Biochemist: The target is a bacterial EfeO-type cupredoxin-like domain-containing protein: MIRIRRLTVLLGLLVVLSAGQASASHTGLLFGASSRVVITMSEWKFSPATITLPAGESVDLVLENKGTQSHVFMVYPAPKTPYKLASDWWEYALERTYFQGMGEIIVHRRYDFVVSGTRLAEVAVEPGKTVTLTFTPGKKGRFEIGCHLPTGRGSHYAAGMKGLLIVR

The starting nanobody, numbered sequentially, is: QVQLQESGGGLVQAGGSLRLSCAASGIILGRDPIAWYRQTPGKQRERIAIIASMYGIEYVDSVKGRFTISRDDAKNTMYLQMNSLIPEDTAVYYCNLFAHTPVTIEKFWGRGTQVTVSS

A model of the two together, with the target as the first chain:
């Protein structure tokens, strides 16, 4: 069951990151998060391709879709063996979500949604929209970021839409 | 309450055909991914066919060319046409929906239907 909470929508501060650099910001923090990290999505990439989050500290992870197509944000341990079928890769990513076992994560869209991390596997962001995740990363390590939406010739992932999450 | 109900299973001779149906209620199948899985005793459920979105359909090699997944939007039902059946196709077949919400994907399963292929 997904819980929906109505919260006062803060007018967002636009943090413009140049040259694909992700940085922490204390401006515009939600729900007591200690830092803000921005990642943008477009055809066919995450920018920056690598983000680093502090273990044990609450963060606002801001997902901006600056492309013309829908994109999803999925984080999971890189599989040891490549999958042949795009759908196998997508299902692996769903089942191995980084958020598994985490407590409540707040997903900020038009409304705020409070979800168990175990149920959060794929965060869709429509063209021109922004979704912010407020959570405390617990598991340290290196994790793949991927968009596994299909295309007529494969997937956004196969077109290069992948990245790296480092939690330290 | 979301429910998926499979039908069309049974006993069939090798070389024969069956058509499985999966009727959905409490949800519109829409554009969400829909799939068929099967399970033999002592093994994990395996996905054998999926309509992953409006972009495509995928099959595992063991059924490709023999099985066809489809859906009928007007009846809110998906199908698995199984041709040229072999004894190795004997399994419980499950339909599955990957239902999207604004923030998550939830899996809904049918109760399964037995398919038995005799030689």
């Amino acid at each position: 069951m997904i819980r929906i909470r109505r919260l006062t929508v803060l007018l967002g501060l636009l943090v413009v990151l140049s040259a694909g650099q992700a940085s922490a910001s204390h401006t515009g923090l939600l729900f007591g998060a200690s830092s803000r990290v921005v990642i943008t999505m477009s055809e066919w990439k995450f920018s920056p391709a690598t983000i680093t989050l502090p273990a044990g500290e609450s963060v606002d992870l801001v997902l901006e879709n600056k492309g013309t197509q829908s994109h999803v944000f999925m984080v999971y341990p890189a599989p040891k063996t490549p999958y042949k079928l795009a759908s196998d890769w997508w299902e692996y990513a769903l089942e191995r979500t980084y958020f598994q076992g985490m407590g409540e994560i707040i997903v900020h869209r038009r409304y705020d949604f409070v979800v168990s991390g175990t149920r959060l596997a794929e965060v869709a962001v429509e063209p021109g929209k922004t979704v912010t995740l407020t959570f405390t990363p617990g598991k340290k390590g290196r994790f793949e970021i991927g968009c596994h939406l299909p295309t007529g010739r494969g997937s956004h992932y196969a077109a290069g839409m992948k990245g790296l999450l480092i939690v330290r | 309450q979301v429910q998926l109900q499979e039908s069309g299973g049974g006993l069939v001779q090798a070389g024969g055909s069956l058509r499985l149906s999966c009727a959905a209620s409490g949800i519109i199948l829409g554009r969400d991914p829909i799939a068929w899985y099967r399970q033999t005793p002592g093994k994990q459920r395996e996905r054998i066919a999926i309509i992953a979105s409006m972009y495509g359909i995928e099959y595992v090699d063991s059924v490709k060319g023999r099985f066809t997944i489809s859906r009928d939007d007007a009846k809110n039902t998906m199908y698995l046409q199984m041709n040229s059946l072999i004894p190795e196709d004997t399994a419980v077949y499950y339909c599955n929906l990957f239902a999207h919400t604004p923030v998550t994907i939830e899996k809904f399963w049918g109760r399964g239907t037995q398919v038995t292929v005799s030689s």

Structural biologist: All structures and binding changes here are computed predictions, not laboratory measurements.

Biochemist: The first design puts methionine in place of Pro33 and leucine in place of Ser53 in the binder. Pro33 rests against the target's Trp90, while Ser53 has no steady contact. True or false: it would outperform the starting design, our reference.

Structural biologist: False, it is predicted to do far worse, with no reliable binding pose. Losing proline's rigid ring beside that tryptophan may matter, but the two mutations aren't separated.

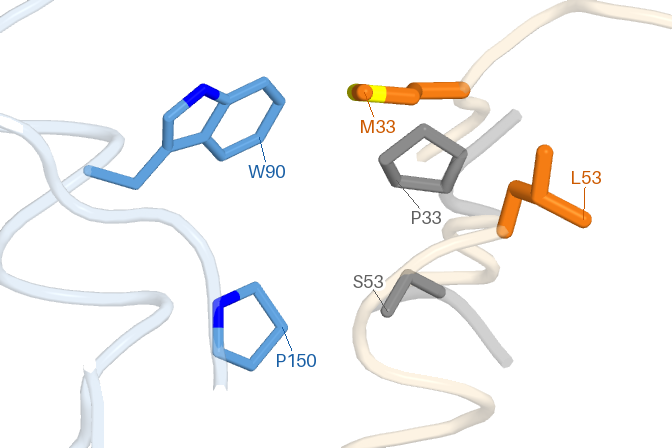
Methionine in place of Pro33 and leucine in place of Ser53, with old side chains gray, new ones orange and the target's Trp90 and Pro150 blue. Only one of the repeated predictions is pictured each time, with dashes for its possible hydrogen bonds; the description keeps to bonds found in a majority of the models.

Biochemist: What is the expected outcome of methionine in place of Pro33, methionine in place of Tyr55 and isoleucine in place of Glu58? Tyr55 lies against the target's Pro150, and Glu58 touches its Leu85 and hydrogen-bonds to its Ser87.

Structural biologist: Probably much diminished binding. No convincing complex emerges. Isoleucine's side chain cannot form glutamate's hydrogen bonds, though replacing Pro33 is again a suspect.

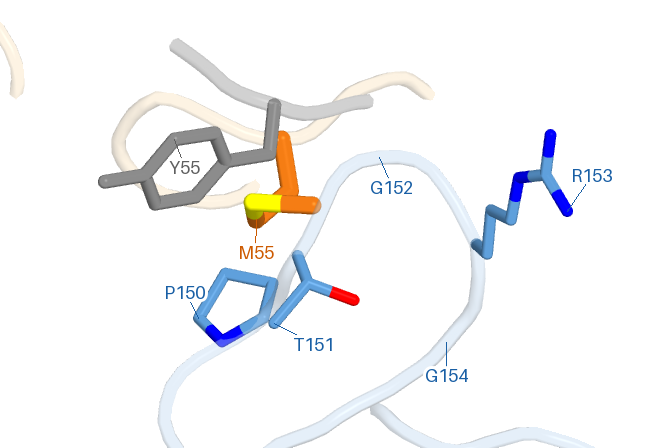
Methionine in place of Tyr55, laid onto the earlier pose, near the target's Pro150, Thr151 and Gly152.

Biochemist: Take valine in place of Pro33, tryptophan in place of Glu106 and histidine in place of Lys107. Glu106 forms a salt bridge with the target's Arg119, and Lys107 with its Glu91 and Glu95. Would binding remain the same?

Structural biologist: No, predicted binding falls sharply and the placement becomes uncertain. Tryptophan is uncharged and histidine mostly so, which plausibly sacrifices those salt bridges.

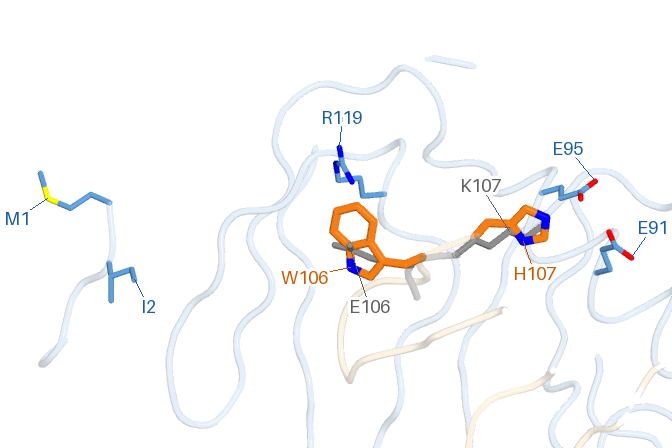
Tryptophan in place of Glu106 and histidine in place of Lys107, with the target's Glu91, Glu95 and Arg119.

Biochemist: Would you keep or drop serine in place of Tyr59 with alanine in place of Ile105? Tyr59 only grazes the target's Leu85, and Ile105 sits against its Leu94 and Glu122.

Structural biologist: Drop it; modelled binding suffers badly, with no dependable pose. Alanine may be too small to cover the target's Leu94, or losing Tyr59 may unsettle the nanobody itself.

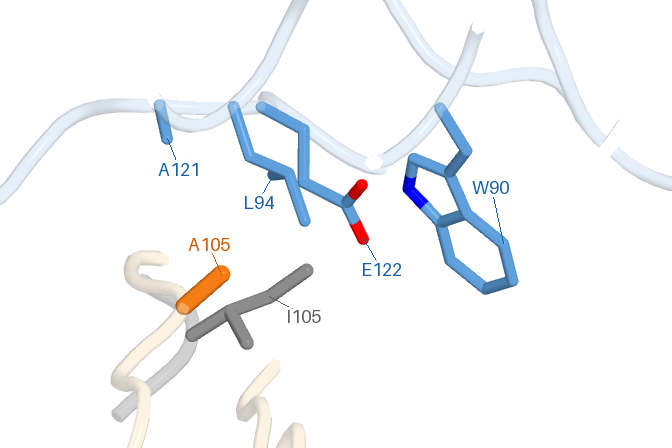
Alanine in place of Ile105, with the target's Leu94, Ala121 and Glu122.

Biochemist: Is tryptophan in place of Phe98, with asparagine in place of Lys107, an upgrade? Phe98 nestles against the target's Trp90 and Leu94, and Lys107 pairs with its glutamates.

Structural biologist: No, a large predicted downgrade, without a clear docking position. The bigger ring may crowd the target's helix, and asparagine offers those glutamates no positive charge.

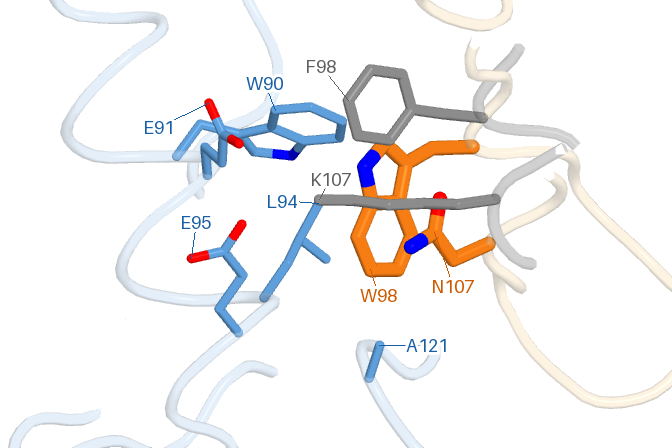
Tryptophan in place of Phe98 and asparagine in place of Lys107, with the target's Trp90, Glu91, Leu94 and Glu95.

Biochemist: Rate tyrosine in place of Phe98 with asparagine in place of Thr104, which touches the target's Ile2 and Arg119.

Structural biologist: Very harmful to binding, most likely. The prediction settles on no trustworthy pose. Both mutations add polarity, and burying tyrosine's hydroxyl against a greasy surface could be costly.

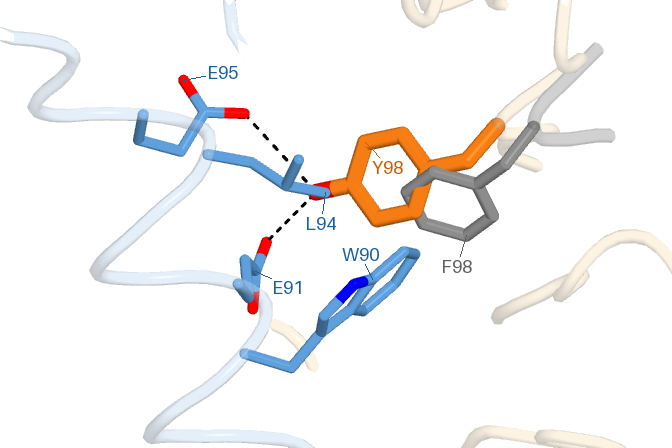
Tyrosine in place of Phe98, with the target's Trp90, Glu91 and Leu94.

Biochemist: Consider tryptophan in place of Ala52, arginine in place of Pro102 and valine in place of Ile105. Ala52 has no stable contact, Pro102's backbone hydrogen-bonds to the target's Arg109, and Ile105 meets its Leu94 and Glu122. True or false: this would outperform the reference.

Structural biologist: True, it is predicted to bind better, and it becomes the reference. The pose shifts. Trp52 fits against the target's Ala86, Ser87, Trp90 and Pro150, Arg102 lies on its Phe113, and Val105 adds its Ala121 to the earlier contacts. The binder's Val103 gains backbone-to-backbone hydrogen bonds with the target's Ala121 and Glu122. More buried surface and a better-seated CDR3 loop probably help, though no single mutation can take the credit.

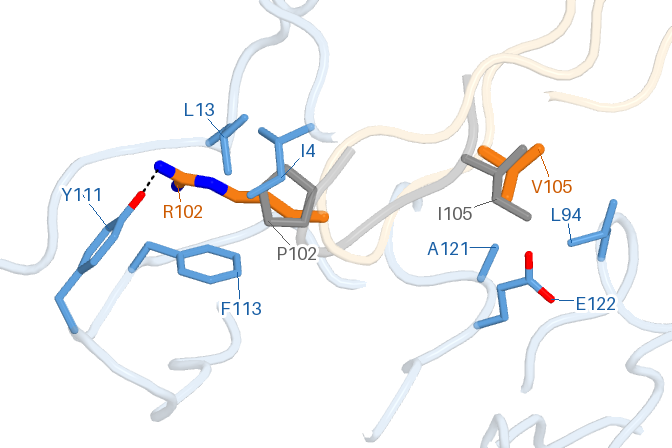
Valine in place of Ile105 and arginine in place of Pro102, with the target's Leu94, Phe113, Ala121 and Glu122.

Biochemist: What do you expect from valine in place of Ile27, valine in place of Ile28 and isoleucine in place of Gly30? None of these CDR1 residues consistently touches the target.

Structural biologist: Probably little change in binding, so the reference stands. The new residues make no lasting contact either, which likely explains the tie.

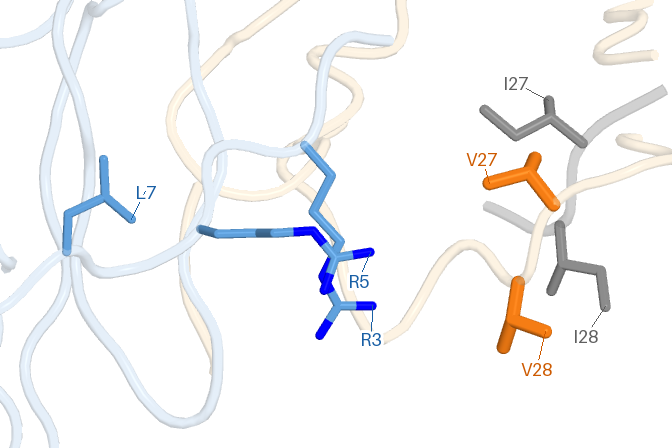
Valine in place of Ile27 and of Ile28, with the target's Arg3, Arg5 and Leu7.

Biochemist: If leucine in place of Tyr55 and alanine in place of Gly56 were the only differences, would binding remain the same? Tyr55 now just brushes the target's Thr151 and Gly152, and Gly56 has no regular partner.

Structural biologist: No, predicted binding rises greatly, making this the reference. Leu55 has no steady contact, and Ala56 only skims the target's Pro150 and Thr151, which hardly explains the gain. The effect may be indirect, with alanine stiffening CDR2. Elsewhere, the binder's Asp61 gains a salt bridge to the target's Lys84, Trp52 reaches the target's Ser155, and Thr104 hydrogen-bonds to the target's Arg119 backbone.

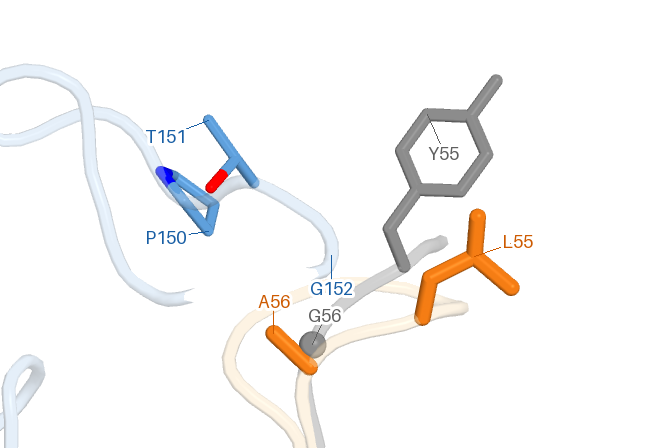
Leucine in place of Tyr55 and alanine in place of Gly56, with the target's Pro150, Thr151 and Gly152.

Biochemist: Keep or drop tryptophan in place of Phe98, isoleucine in place of Val103 and asparagine in place of Val105? Phe98 and Val105 flank the target's Leu94. Besides its backbone bonds, Val103 sits among the target's Phe113, Val115, Leu120 and Val123.

Structural biologist: Drop it; computed binding is far weaker. The nanobody shifts, and although Trp98 still meets the target's helix, Ile103 merely grazes its Arg119 and Asn105 loses contact. The binder's Tyr37 also loses its hydrogen bond to the target's Glu91. Extra bulk and polarity seem to unseat CDR3.

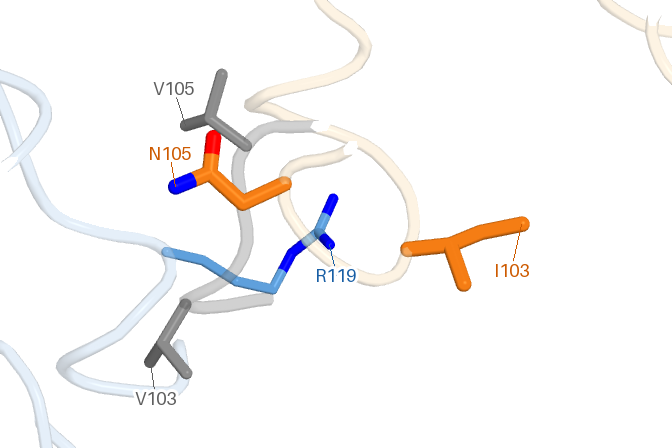
Isoleucine in place of Val103 and asparagine in place of Val105, with the old binder laid onto the new pose and the target's Arg119 drawn.

Biochemist: Is valine in place of His100, with phenylalanine in place of Val103, an upgrade? His100 hydrogen-bonds to the target's Glu122, and Val103 occupies that hydrophobic patch.

Structural biologist: No, a steep downgrade in the prediction. The pose moves, Val100 loses touch with the target, and Phe103 only brushes its Arg119. Valine cannot replace histidine's hydrogen bond, and the ring may be too large to let the backbones pair.

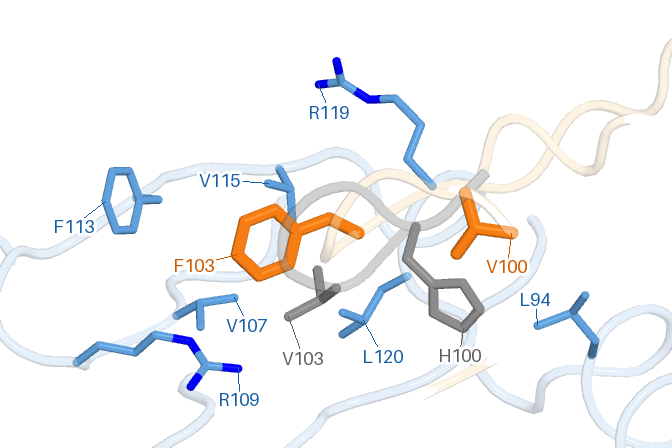
Phenylalanine in place of Val103 and valine in place of His100, with the target's Phe113, Val115, Arg119 and Leu120.

Biochemist: Rate alanine in place of Ser53 with valine in place of Thr104. Ser53 now touches the target's Pro150, while Thr104 leans on its Arg119 and hydrogen-bonds to that backbone.

Structural biologist: Beneficial to binding, most likely, so this becomes the reference. Ala53 and Val104 keep the same neighbours, though that hydrogen bond goes, as does Trp52's contact with the target's Ser155. The contacts don't explain the gain. Perhaps shedding hydroxyls makes these side chains cheaper to bury.

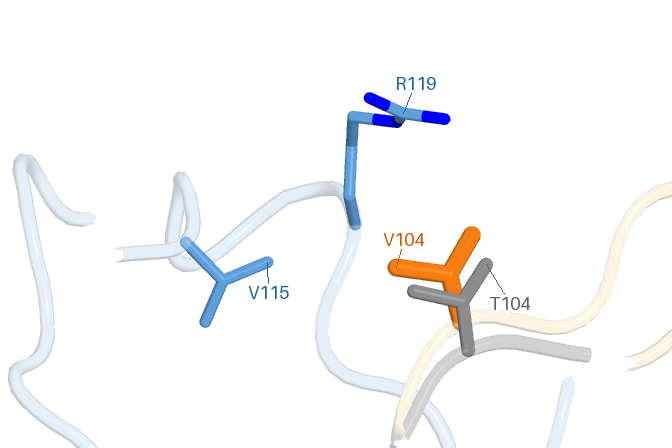
Valine in place of Thr104, with the target's Val115 and Arg119.

Biochemist: Take phenylalanine in place of Val103, asparagine in place of Val104 and phenylalanine in place of Val105. These valines cover the target's hydrophobic patch, Arg119 and Leu94, respectively. True or false: this would outperform the reference.

Structural biologist: False, it is predicted to fall far short. Phe103 reaches the target's Phe113 and Leu120 but loses the backbone bonds, Asn104 makes only glancing contacts, and Phe105 keeps the target's Leu94 but loses its Glu122. The rings probably hold the loop too far out.

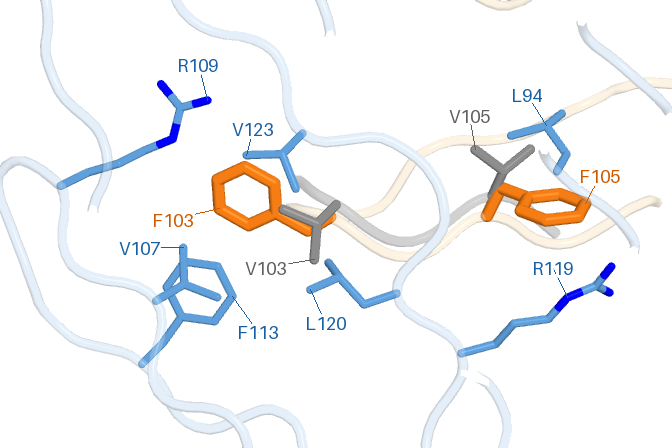
Phenylalanine in place of Val103 and of Val105, with the target's Leu94, Phe113 and Leu120.

Biochemist: What is the expected outcome of serine in place of Glu58 and isoleucine in place of Arg102? Glu58 holds the target's Leu85 and Ser87, and Arg102 rests on its Phe113.

Structural biologist: Probably diminished binding. Ile102 touches the target's Phe113 and Arg109. Ser58 still hydrogen-bonds to the target's Ser87 side chain, but loses that residue's backbone and Leu85, and the binder's Ile50 also parts from Ser87. Serine may simply be too short.

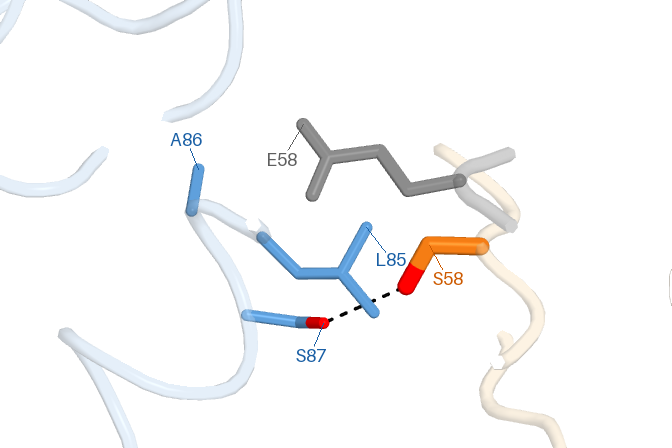
Serine in place of Glu58, with the target's Leu85, Ala86 and Ser87.

Biochemist: With glutamine in place of Trp52, leucine in place of Glu58 and threonine in place of Val103, would binding remain the same? Trp52 spans the target's Trp90 and Pro150, Glu58 grips its Ser87, and Val103 fills the hydrophobic patch.

Structural biologist: No, predicted binding drops steeply, leaving no credible pose. Two hydrophobic residues turn polar and a hydrogen-bonding one turns greasy, so any of them could be responsible.

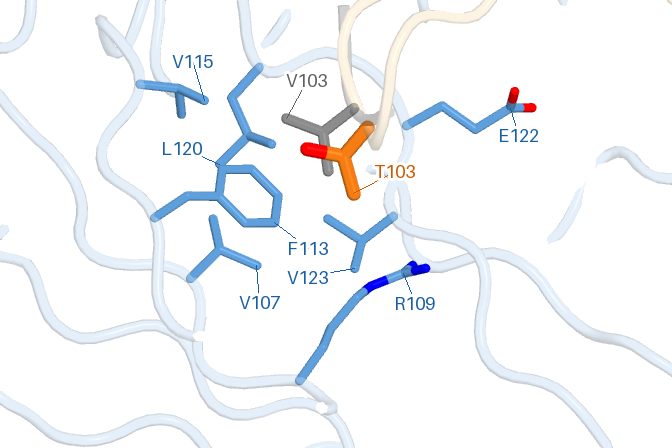
Threonine in place of Val103, with the target's Phe113, Val115, Leu120 and Val123.

Biochemist: Which design is best overall, and what does this target want?

Structural biologist: The best carries Trp52, Ala53, Leu55, Ala56, Arg102, Val104 and Val105, and is predicted to bind far better than the start, with a confident interface: QVQLQESGGGLVQAGGSLRLSCAASGIILGRDPIAWYRQTPGKQRERIAIIWAMLAIEYVDSVKGRFTISRDDAKNTMYLQMNSLIPEDTAVYYCNLFAHTRVVVEKFWGRGTQVTVSS

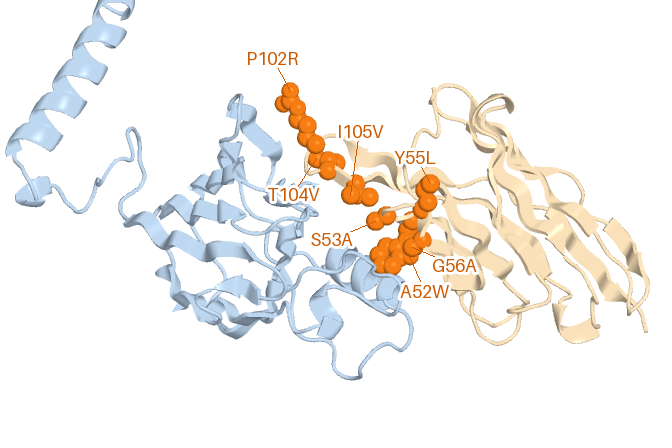
The final complex, with the target pale blue, the binder pale orange and side chains that differ from the start as orange spheres.

Structural biologist: The predictions favor hydrophobic cover for the target's Trp90 and Leu94, supplied by the binder's Pro33, Trp52, Phe98 and Val105, with small alanines at binder positions 53 and 56 against the target's Pro150. They favor compact valines at binder positions 103 to 105, with Val103 in the hydrophobic patch and its backbone paired to the target's Ala121 and Glu122.

Around that core, they favor matched polar partners. The binder's Arg47 and Lys107 meet the acidic face formed by the target's Asp88, Glu91 and Glu95. The binder's Tyr37, Glu58, Asp61 and His100 pair with the target's Glu91, Ser87, Lys84 and Glu122, respectively.

Since the mutations come in groups, individual blame is uncertain, but the predictions argue against replacing the binder's Pro33 or Glu58, enlarging Phe98, neutralizing Lys107, or putting bulky or polar side chains at positions 103 and 105.